Mutations in a minibinder designed against a NUDIX hydrolase

The target was a NUDIX hydrolase from the Terrabacteria group.

Target sequence: MKRSSGILLWKKENNQYYVLLTHFGGPYWDKLDKGAWSVQKGLVESNEKVLNAAIRESSEETNLILNNKIDYLASKKVSNNKLVIMFESYFDGDIFNFKSNNFTLEWPPKSGSIKEFPEMDKIKWFTLEEALTYINPSQTFFIKRLKEKLSLKDQNN

Starting sequence of the 86-residue minibinder: MKETPEQRELLRRLEEYADRVGEPELRRYVAEFLAAVAEYRRTGEKAPARRAFAVFILYYFSAPLPGYPGSQDEVVHAIEEKILDA

In silico complex, binder last:
Amino acid sequence: MKRSSGILLWKKENNQYYVLLTHFGGPYWDKLDKGAWSVQKGLVESNEKVLNAAIRESSEETNLILNNKIDYLASKKVSNNKLVIMFESYFDGDIFNFKSNNFTLEWPPKSGSIKEFPEMDKIKWFTLEEALTYINPSQTFFIKRLKEKLSLKDQNN
Amino acid sequence: MKETPEQRELLRRLEEYADRVGEPELRRYVAEFLAAVAEYRRTGEKAPARRAFAVFILYYFSAPLPGYPGSQDEVVHAIEEKILDA
């Protein structure tokens, strides 16, 4: 089974919760907005611990430095052979240094021309409600789980 | 709350894994989770079982444990899906 892992970053400002998402790069996504945003995640490599992969992918996809506790959020089986394991962490640092890796693609299709594009081309804070609209539908599960978890933390005993 | 045969088998396989690995922290976290599930079934209170699961799963995905991936990741995910999220 292949495993992917990532960290859903969140903050609280003005009594609202926000999550940090990145926009898919490349020509198939550059004119799309709703459904084109993602949590930073990637494949867990051979002999790599799942938490270490999540930290590595967060750094590679955003160039951000995380200083807070990382906790488990949820897992979701996305196919018979693929599991996504998501963590969460509080993050309220600036995002000025956002930078993502590139990929290559033949563009236009069947042109013979190979071009380079960023994997993620934008970064933005969304409220939890906005995130449910803008995140890729395959990942809304994680936003809902974070919303539930944060609601429980707000319920003082 | 009634335990289904599938849920019973999932929990049995988790306990068997922890026993086979024999690592003390893994065994402790699994035992605490199993106890919290039993309490959840008795009282209907899910939150303690979710907290025990989160502690176990963070350790499971971060610690130098033997010989995974494969069927054990599937068991762990199925426990979350079929017991905690049901």
């Amino acid at each position: 089974m292949k495993r992917s892992s990532g960290i859903l970053l969140w903050k609280k400002e003005n009594n609202q919760y926000y999550v940090l998402l990145t926009h898919f790069g490349g020509p198939y996504w550059d004119k799309l907005d709703k459904g084109a945003w993602s949590v930073q995640k990637g494949l867990v490599e051979s002999n790599e611990k799942v938490l270490n992969a999540a930290i590595r992918e967060s750094s590679e996809e955003t160039n951000l430095i995380l200083n807070n506790k990382i906790d488990y959020l949820a897992s979701k089986k996305v196919s018979n052979n693929k599991l996504v394991i998501m963590f969460e962490s509080y993050f309220d640092g600036d995002i000025f240094n956002f930078k993502s890796n590139n990929f290559t693609l033949e563009w236009p299709p069947k042109s013979g021309s190979i071009k380079e594009f960023p994997e993620m081309d934008k970064i933005k804070w969304f409220t939890l409600e906005e995130a449910l609209t803008y995140i890729n539908p395959s990942q809304t599960f994680f936003i809902k789980r974070l919303k539930e978890k944060l609601s429980l933390k707000d319920q003082n005993n | 709350m009634k335990e289904t045969p599938e849920q019973r088998e999932l929990l049995r396989r988790l306990e068997e894994y922890a026993d086979r690995v024999g690592e003390p922290e893994l065994r402790r976290y699994v035992a605490e989770f199993l106890a919290a599930v039993a309490e959840y079934r008795r009282t209907g209170e899910k939150a303690p079982a979710r907290r025990a699961f989160a502690v176990f799963i963070l350790y499971y995905f971060s610690a130098p444990l033997p010989g995974y991936p494969g069927s054990q990741d599937e068991v762990v995910h199925a426990i979350e899906e079929k017991i905690l999220d049901a």

All structures and binding outcomes described here were predicted by computation, and none was tested experimentally.

The first variant, D85E, underperformed in silico against the starting design, which served as the initial reference. D85, in helix 4 of the binder, had formed a salt bridge with target R145. Glutamate kept the charge and added a methylene group, yet the variant could not be placed on the target with confidence. The reach of the carboxylate may therefore have mattered as well as its charge.

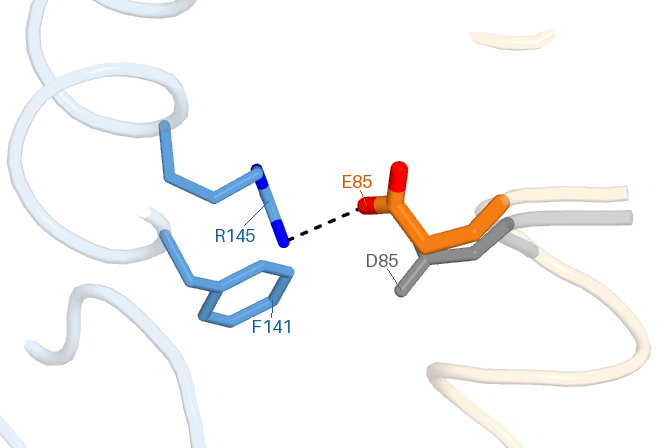
Binder mutation D85E, with the old side chain in gray, the new one in orange, and target residues F141 and R145 in blue. These views use one predicted model apiece and draw its polar contacts as dashes; the description keeps to bonds found in a majority of the models.

P64W was predicted to be damaging. The proline lay in a binder loop and only grazed target K49. With tryptophan there, the model gave no reliable binding arrangement, so new contacts could not be assigned. Proline restricts the backbone, and exchanging it for a bulky indole may have disturbed the shape of the loop.

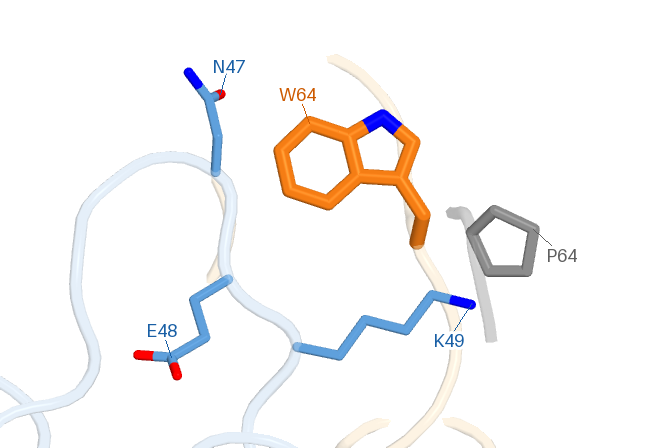
Binder mutation P64W beside target N47, E48 and K49.

With E80V, the modelled interaction became weaker. From binder helix 4, E80 had hydrogen-bonded to target Y72 and the backbone of S75, packed against Y72 and A74, and formed a salt bridge with R145. The position of the variant on the target was uncertain. A short, nonpolar valine side chain can supply neither hydrogen bonds nor charge, which probably accounted for the loss.

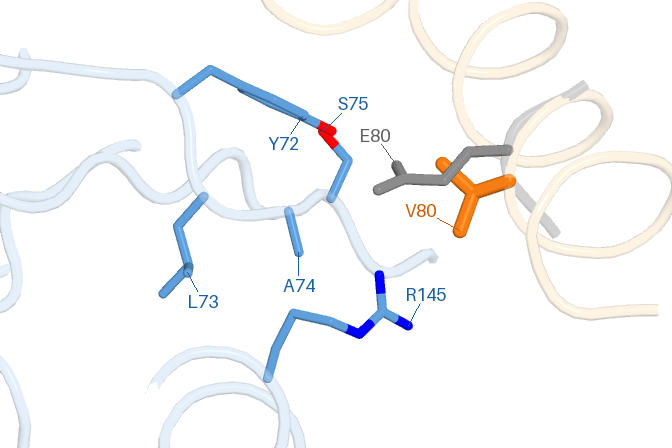
The E80V variant laid onto the reference pose, with target Y72, L73, A74, S75 and R145.

F61M made the design less likely to bind, by the model. F61, in binder helix 3, had made backbone-to-backbone hydrogen bonds with target V50 and L51 while its ring rested against V50 and I85. Methionine yielded no dependable complex. Although hydrophobic, it is flexible and lacks a flat face, suggesting that this patch called for the shape of an aromatic ring.

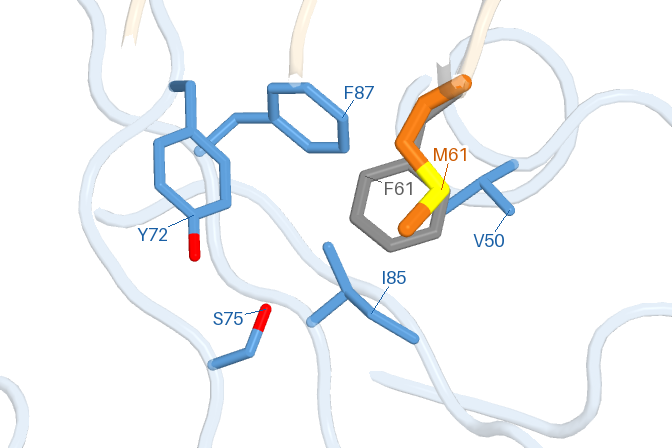
Binder mutation F61M among target V50, Y72, S75, I85 and F87.

F61Y made the modelled interaction much stronger. Tyrosine preserved the backbone hydrogen bonds to target V50 and L51 and the packing against V50 and I85, and it also reached target F87. The hydroxyl lengthened the side chain without sacrificing the ring. No hydrogen bond was seen for that group, so fuller occupation of the hydrophobic patch was the likelier explanation. This variant became the reference.

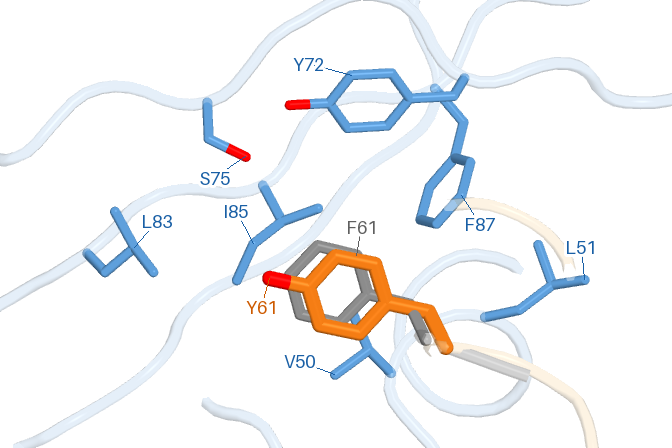
Binder mutation F61Y with target V50, L51, Y72, S75, L83, I85 and F87.

I57A, added to the F61Y design, was predicted to be highly advantageous. At this helix 3 position, both isoleucine and alanine packed against target Y72. The differences appeared elsewhere: binder Y61 now also lay against Y72, and binder E80 gained a further hydrogen bond to target S75. Removing the branched side chain may have let both helices settle more closely onto the target strand. I57A/F61Y was carried forward as the reference.

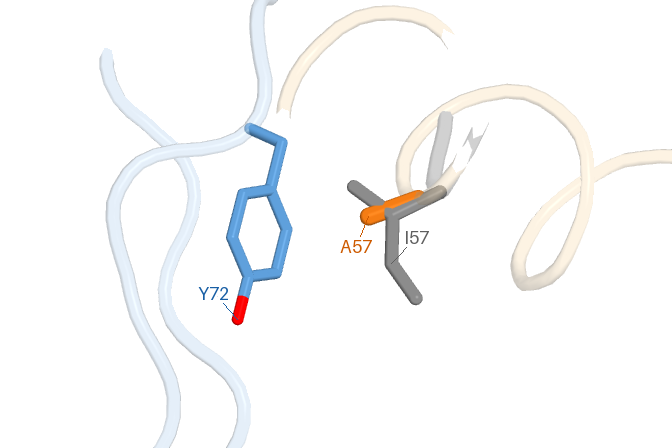
Binder mutation I57A next to target Y72.

R50Q was predicted to be tolerated, with no advantage over the reference, and was not kept. R50, in binder helix 3, had leaned against target R145, bringing two positive charges close together. Glutamine made only glancing contact with target E148 and L152. Any relief from charge repulsion may have been offset by the lost packing.

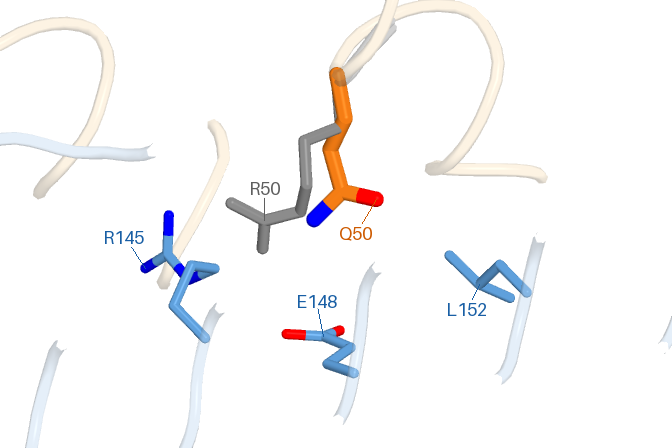
Binder mutation R50Q with target R145, E148 and L152.

The reversion Y61F underperformed the reference in silico. Phenylalanine retained the backbone hydrogen bonds to target V50 and L51 and still packed against V50, Y72 and I85, but the contact with F87 disappeared. Tyrosine was thus preferred with either isoleucine or alanine at binder position 57. In both settings the preference coincided with reaching target F87, supporting the inference that this contact mattered.

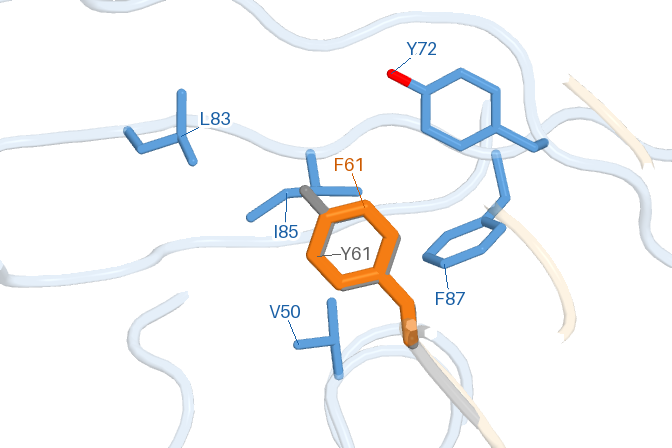
Binder mutation Y61F among target V50, Y72, L83, I85 and F87.

E74S left the modelled interaction essentially unchanged, and the reference stood. E74, in binder helix 4, had packed against target M1, which the shorter serine scarcely reached. The glutamate had formed no salt bridge with the target, and its contact with the N-terminal residue appeared to contribute little.

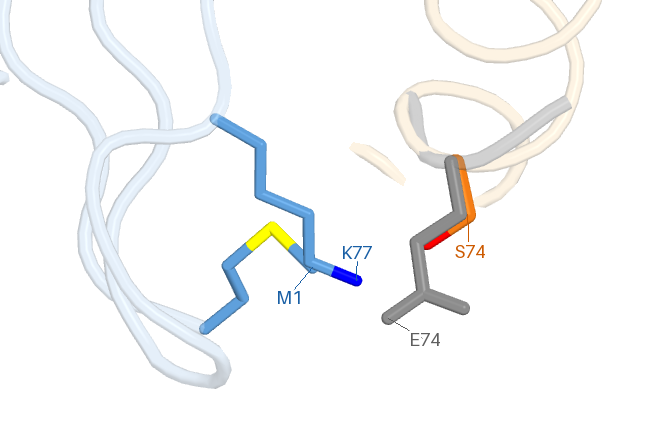
Binder mutation E74S near target M1 and K77.

Y61P was predicted to be severely damaging. The tyrosine had joined backbone hydrogen bonds to target V50 and L51 with packing against V50, Y72, I85 and F87, whereas the proline variant had no credible placement. Proline lacks both an aromatic ring and a backbone amide hydrogen, and it tends to distort helices. It probably compromised the side-chain and main-chain interactions together.

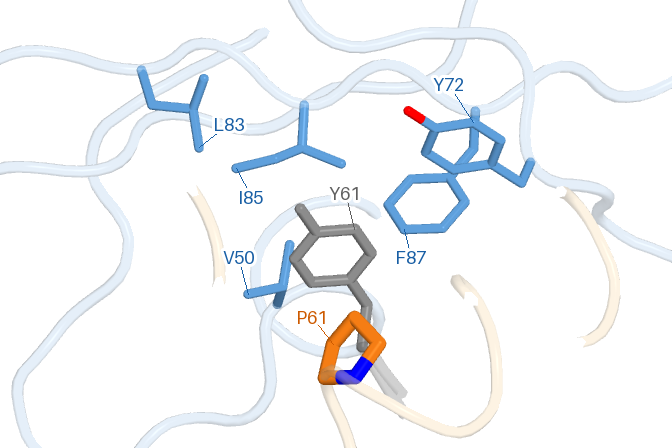
The Y61P variant superimposed on the reference pose, with target V50, Y72, L83, I85 and F87.

After the L58A mutation, the design was less likely to bind, by the model. L58, in binder helix 3, had packed against target F87. Alanine lost that contact and only brushed target Y72. Unlike the same truncation at neighboring position 57, this one seemed to remove useful hydrophobic bulk, consistent with adjacent residues of a helix pointing in different directions.

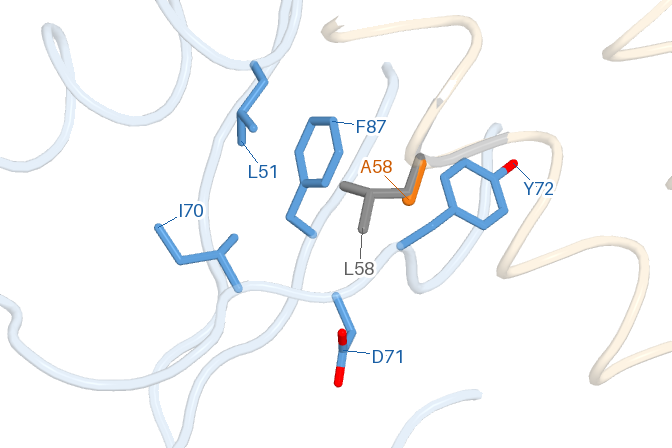
Binder mutation L58A with target L51, I70, D71, Y72 and F87.

E80K greatly weakened the modelled interaction. In the reference, binder E80 hydrogen-bonded to target Y72 and to both the side chain and backbone of S75, lay against Y72 and A74, and paired with R145. No trustworthy complex emerged with lysine. The mutation removed a hydrogen-bond acceptor and would have put a positive charge near R145. Together with E80V, it pointed to a need for the carboxylate.

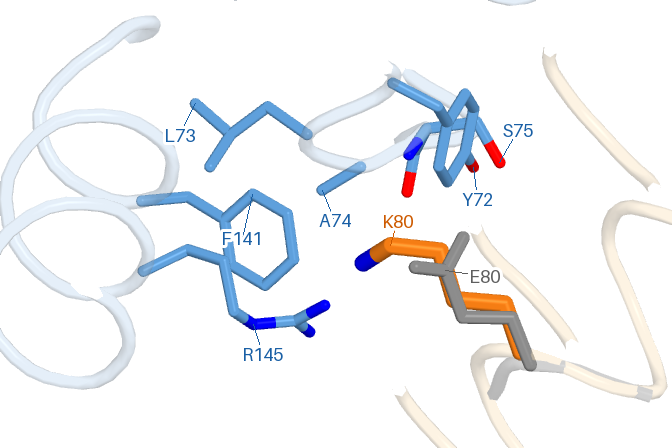
The E80K variant laid onto the reference pose, with target Y72, L73, A74, S75, F141 and R145.

G70E performed about as well as the reference in silico. The glycine, in a binder loop, had been in marginal contact with target R3. Glutamate packed against target M1 and hydrogen-bonded to its backbone, while binder R50 lost its packing against target R145. The changes may have canceled, or contacts with the end of the target chain may have been worth little, as E74S had suggested. The mutation was not retained.

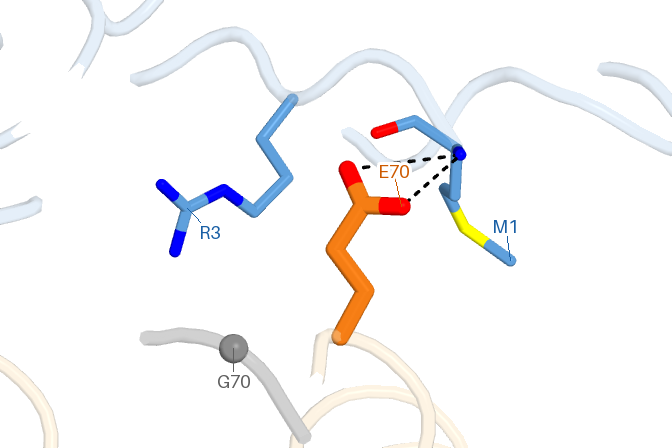
Binder mutation G70E beside target M1 and R3.

With L58F, the design was about as likely to bind as before, by the model, and leucine was kept. Phenylalanine maintained the contact with target F87 and extended to target L51, I70 and D71. This broader footprint brought no predicted benefit, for reasons the contacts did not reveal. Taken with L58A, the result suggested that a hydrophobic side chain long enough to reach F87 was sufficient.

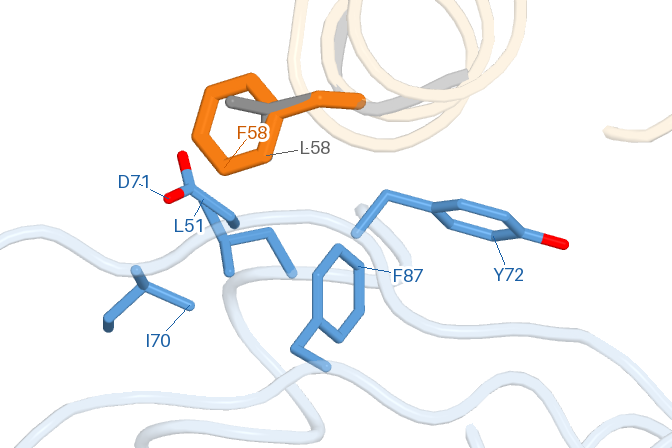
Binder mutation L58F among target L51, I70, D71, Y72 and F87.

A47I had no appreciable effect on the modelled interaction and was not carried forward. In binder helix 3, alanine had hardly met target L152, whereas isoleucine packed against it. Binder R50 meanwhile ceased to pack against target R145. Isoleucine and leucine are chemically well matched, but the added contact apparently counted for little or was balanced by that loss.

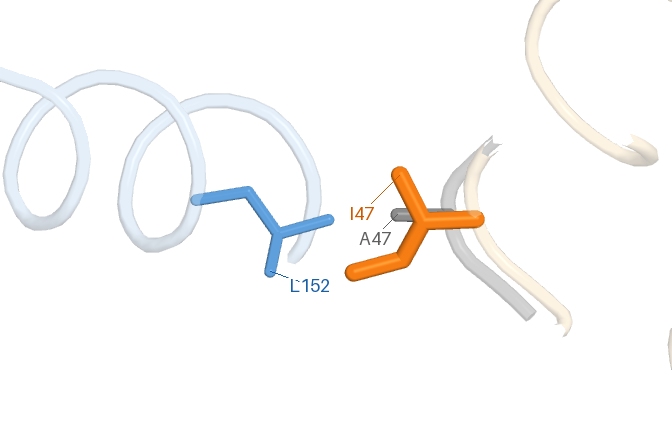
Binder mutation A47I next to target L152.

P69T was predicted to be tolerated but offered no gain, leaving the reference in place. This binder loop proline had lightly touched target R3 and N47. Threonine made no persistent contact with the target, although the adjacent binder residue Y68 acquired a hydrogen bond to R3. The loop seemed able to adjust its contacts at little cost or benefit.

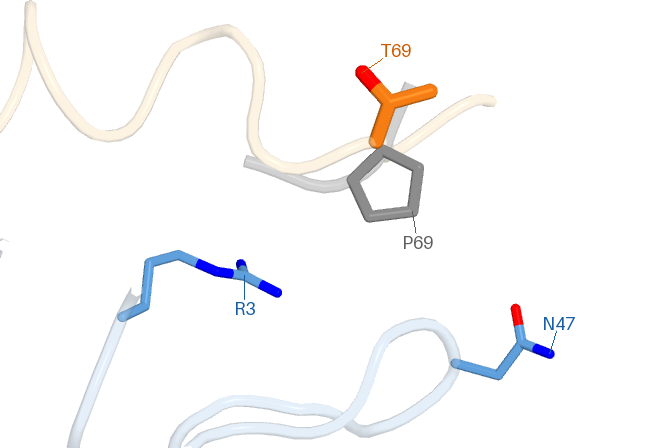
Binder mutation P69T near target R3 and N47.

P69R roughly matched the reference in silico and was not adopted. Of the proline's faint contacts with target R3 and N47, arginine kept only that with N47, and the packing of binder R50 against target R145 was lost. The new charge found no salt-bridge partner on the target. As with threonine, the result implied that the side chain at position 69 played little part in the interface.

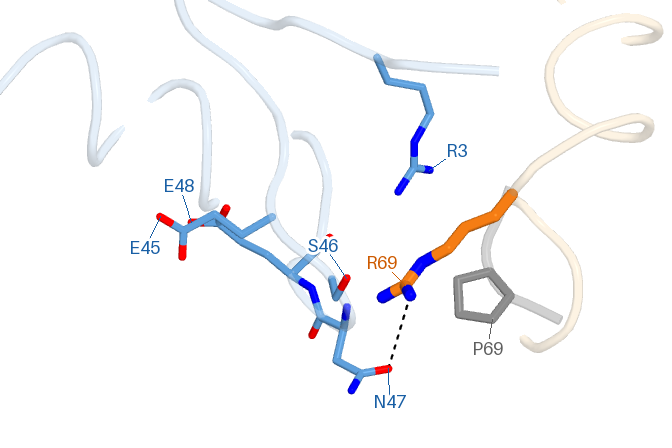
Binder mutation P69R with target R3, E45, S46, N47 and E48.

The best design overall was I57A/F61Y, which far outperformed the starting design in silico and had a confidently predicted interface.

Final sequence: MKETPEQRELLRRLEEYADRVGEPELRRYVAEFLAAVAEYRRTGEKAPARRAFAVFALYYYSAPLPGYPGSQDEVVHAIEEKILDA

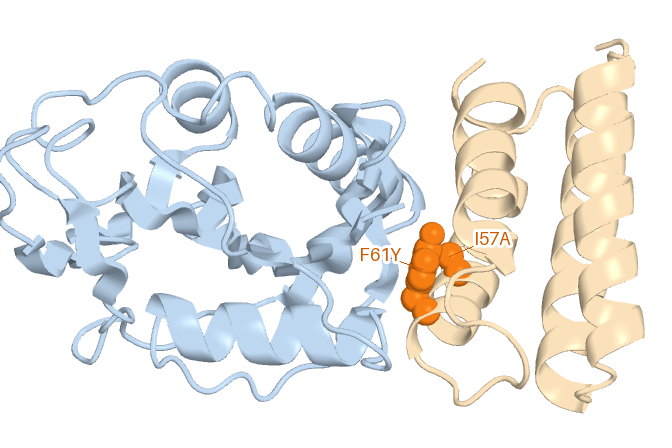
The whole final complex, with the target in pale blue, the binder in pale orange, and the side chains changed by I57A/F61Y as orange spheres.

The predictions favored a binder that covered the hydrophobic surface formed by target V50, L51, Y72, I85 and F87 with helix 3. Binder position 61 did best as tyrosine, whose side chain reached F87 while its backbone paired with V50 and L51. Position 58 called for a large hydrophobic residue, either leucine or phenylalanine. Position 57 did much better as the small alanine than as isoleucine, and it packed against target Y72 alongside binder F53 and A54.

On helix 4, the predictions favored acidic residues facing target R145: glutamate at position 80, which also hydrogen-bonded to target Y72 and S75, and aspartate at position 85. Binder D73 formed a salt bridge with target R3, and binder H77 contacted target S75, K76, K77 and L83, but neither was varied, so their importance remained untested. The substitutions tried at binder positions 47, 50, 69, 70 and 74 made little difference, even when they added contacts. By the model, the changes to avoid were loss of the aromatic ring at 61, especially to proline, a nonpolar or positive residue at 80, truncation at 58, branched bulk at 57, a longer acid at 85, and tryptophan in place of the loop proline at 64.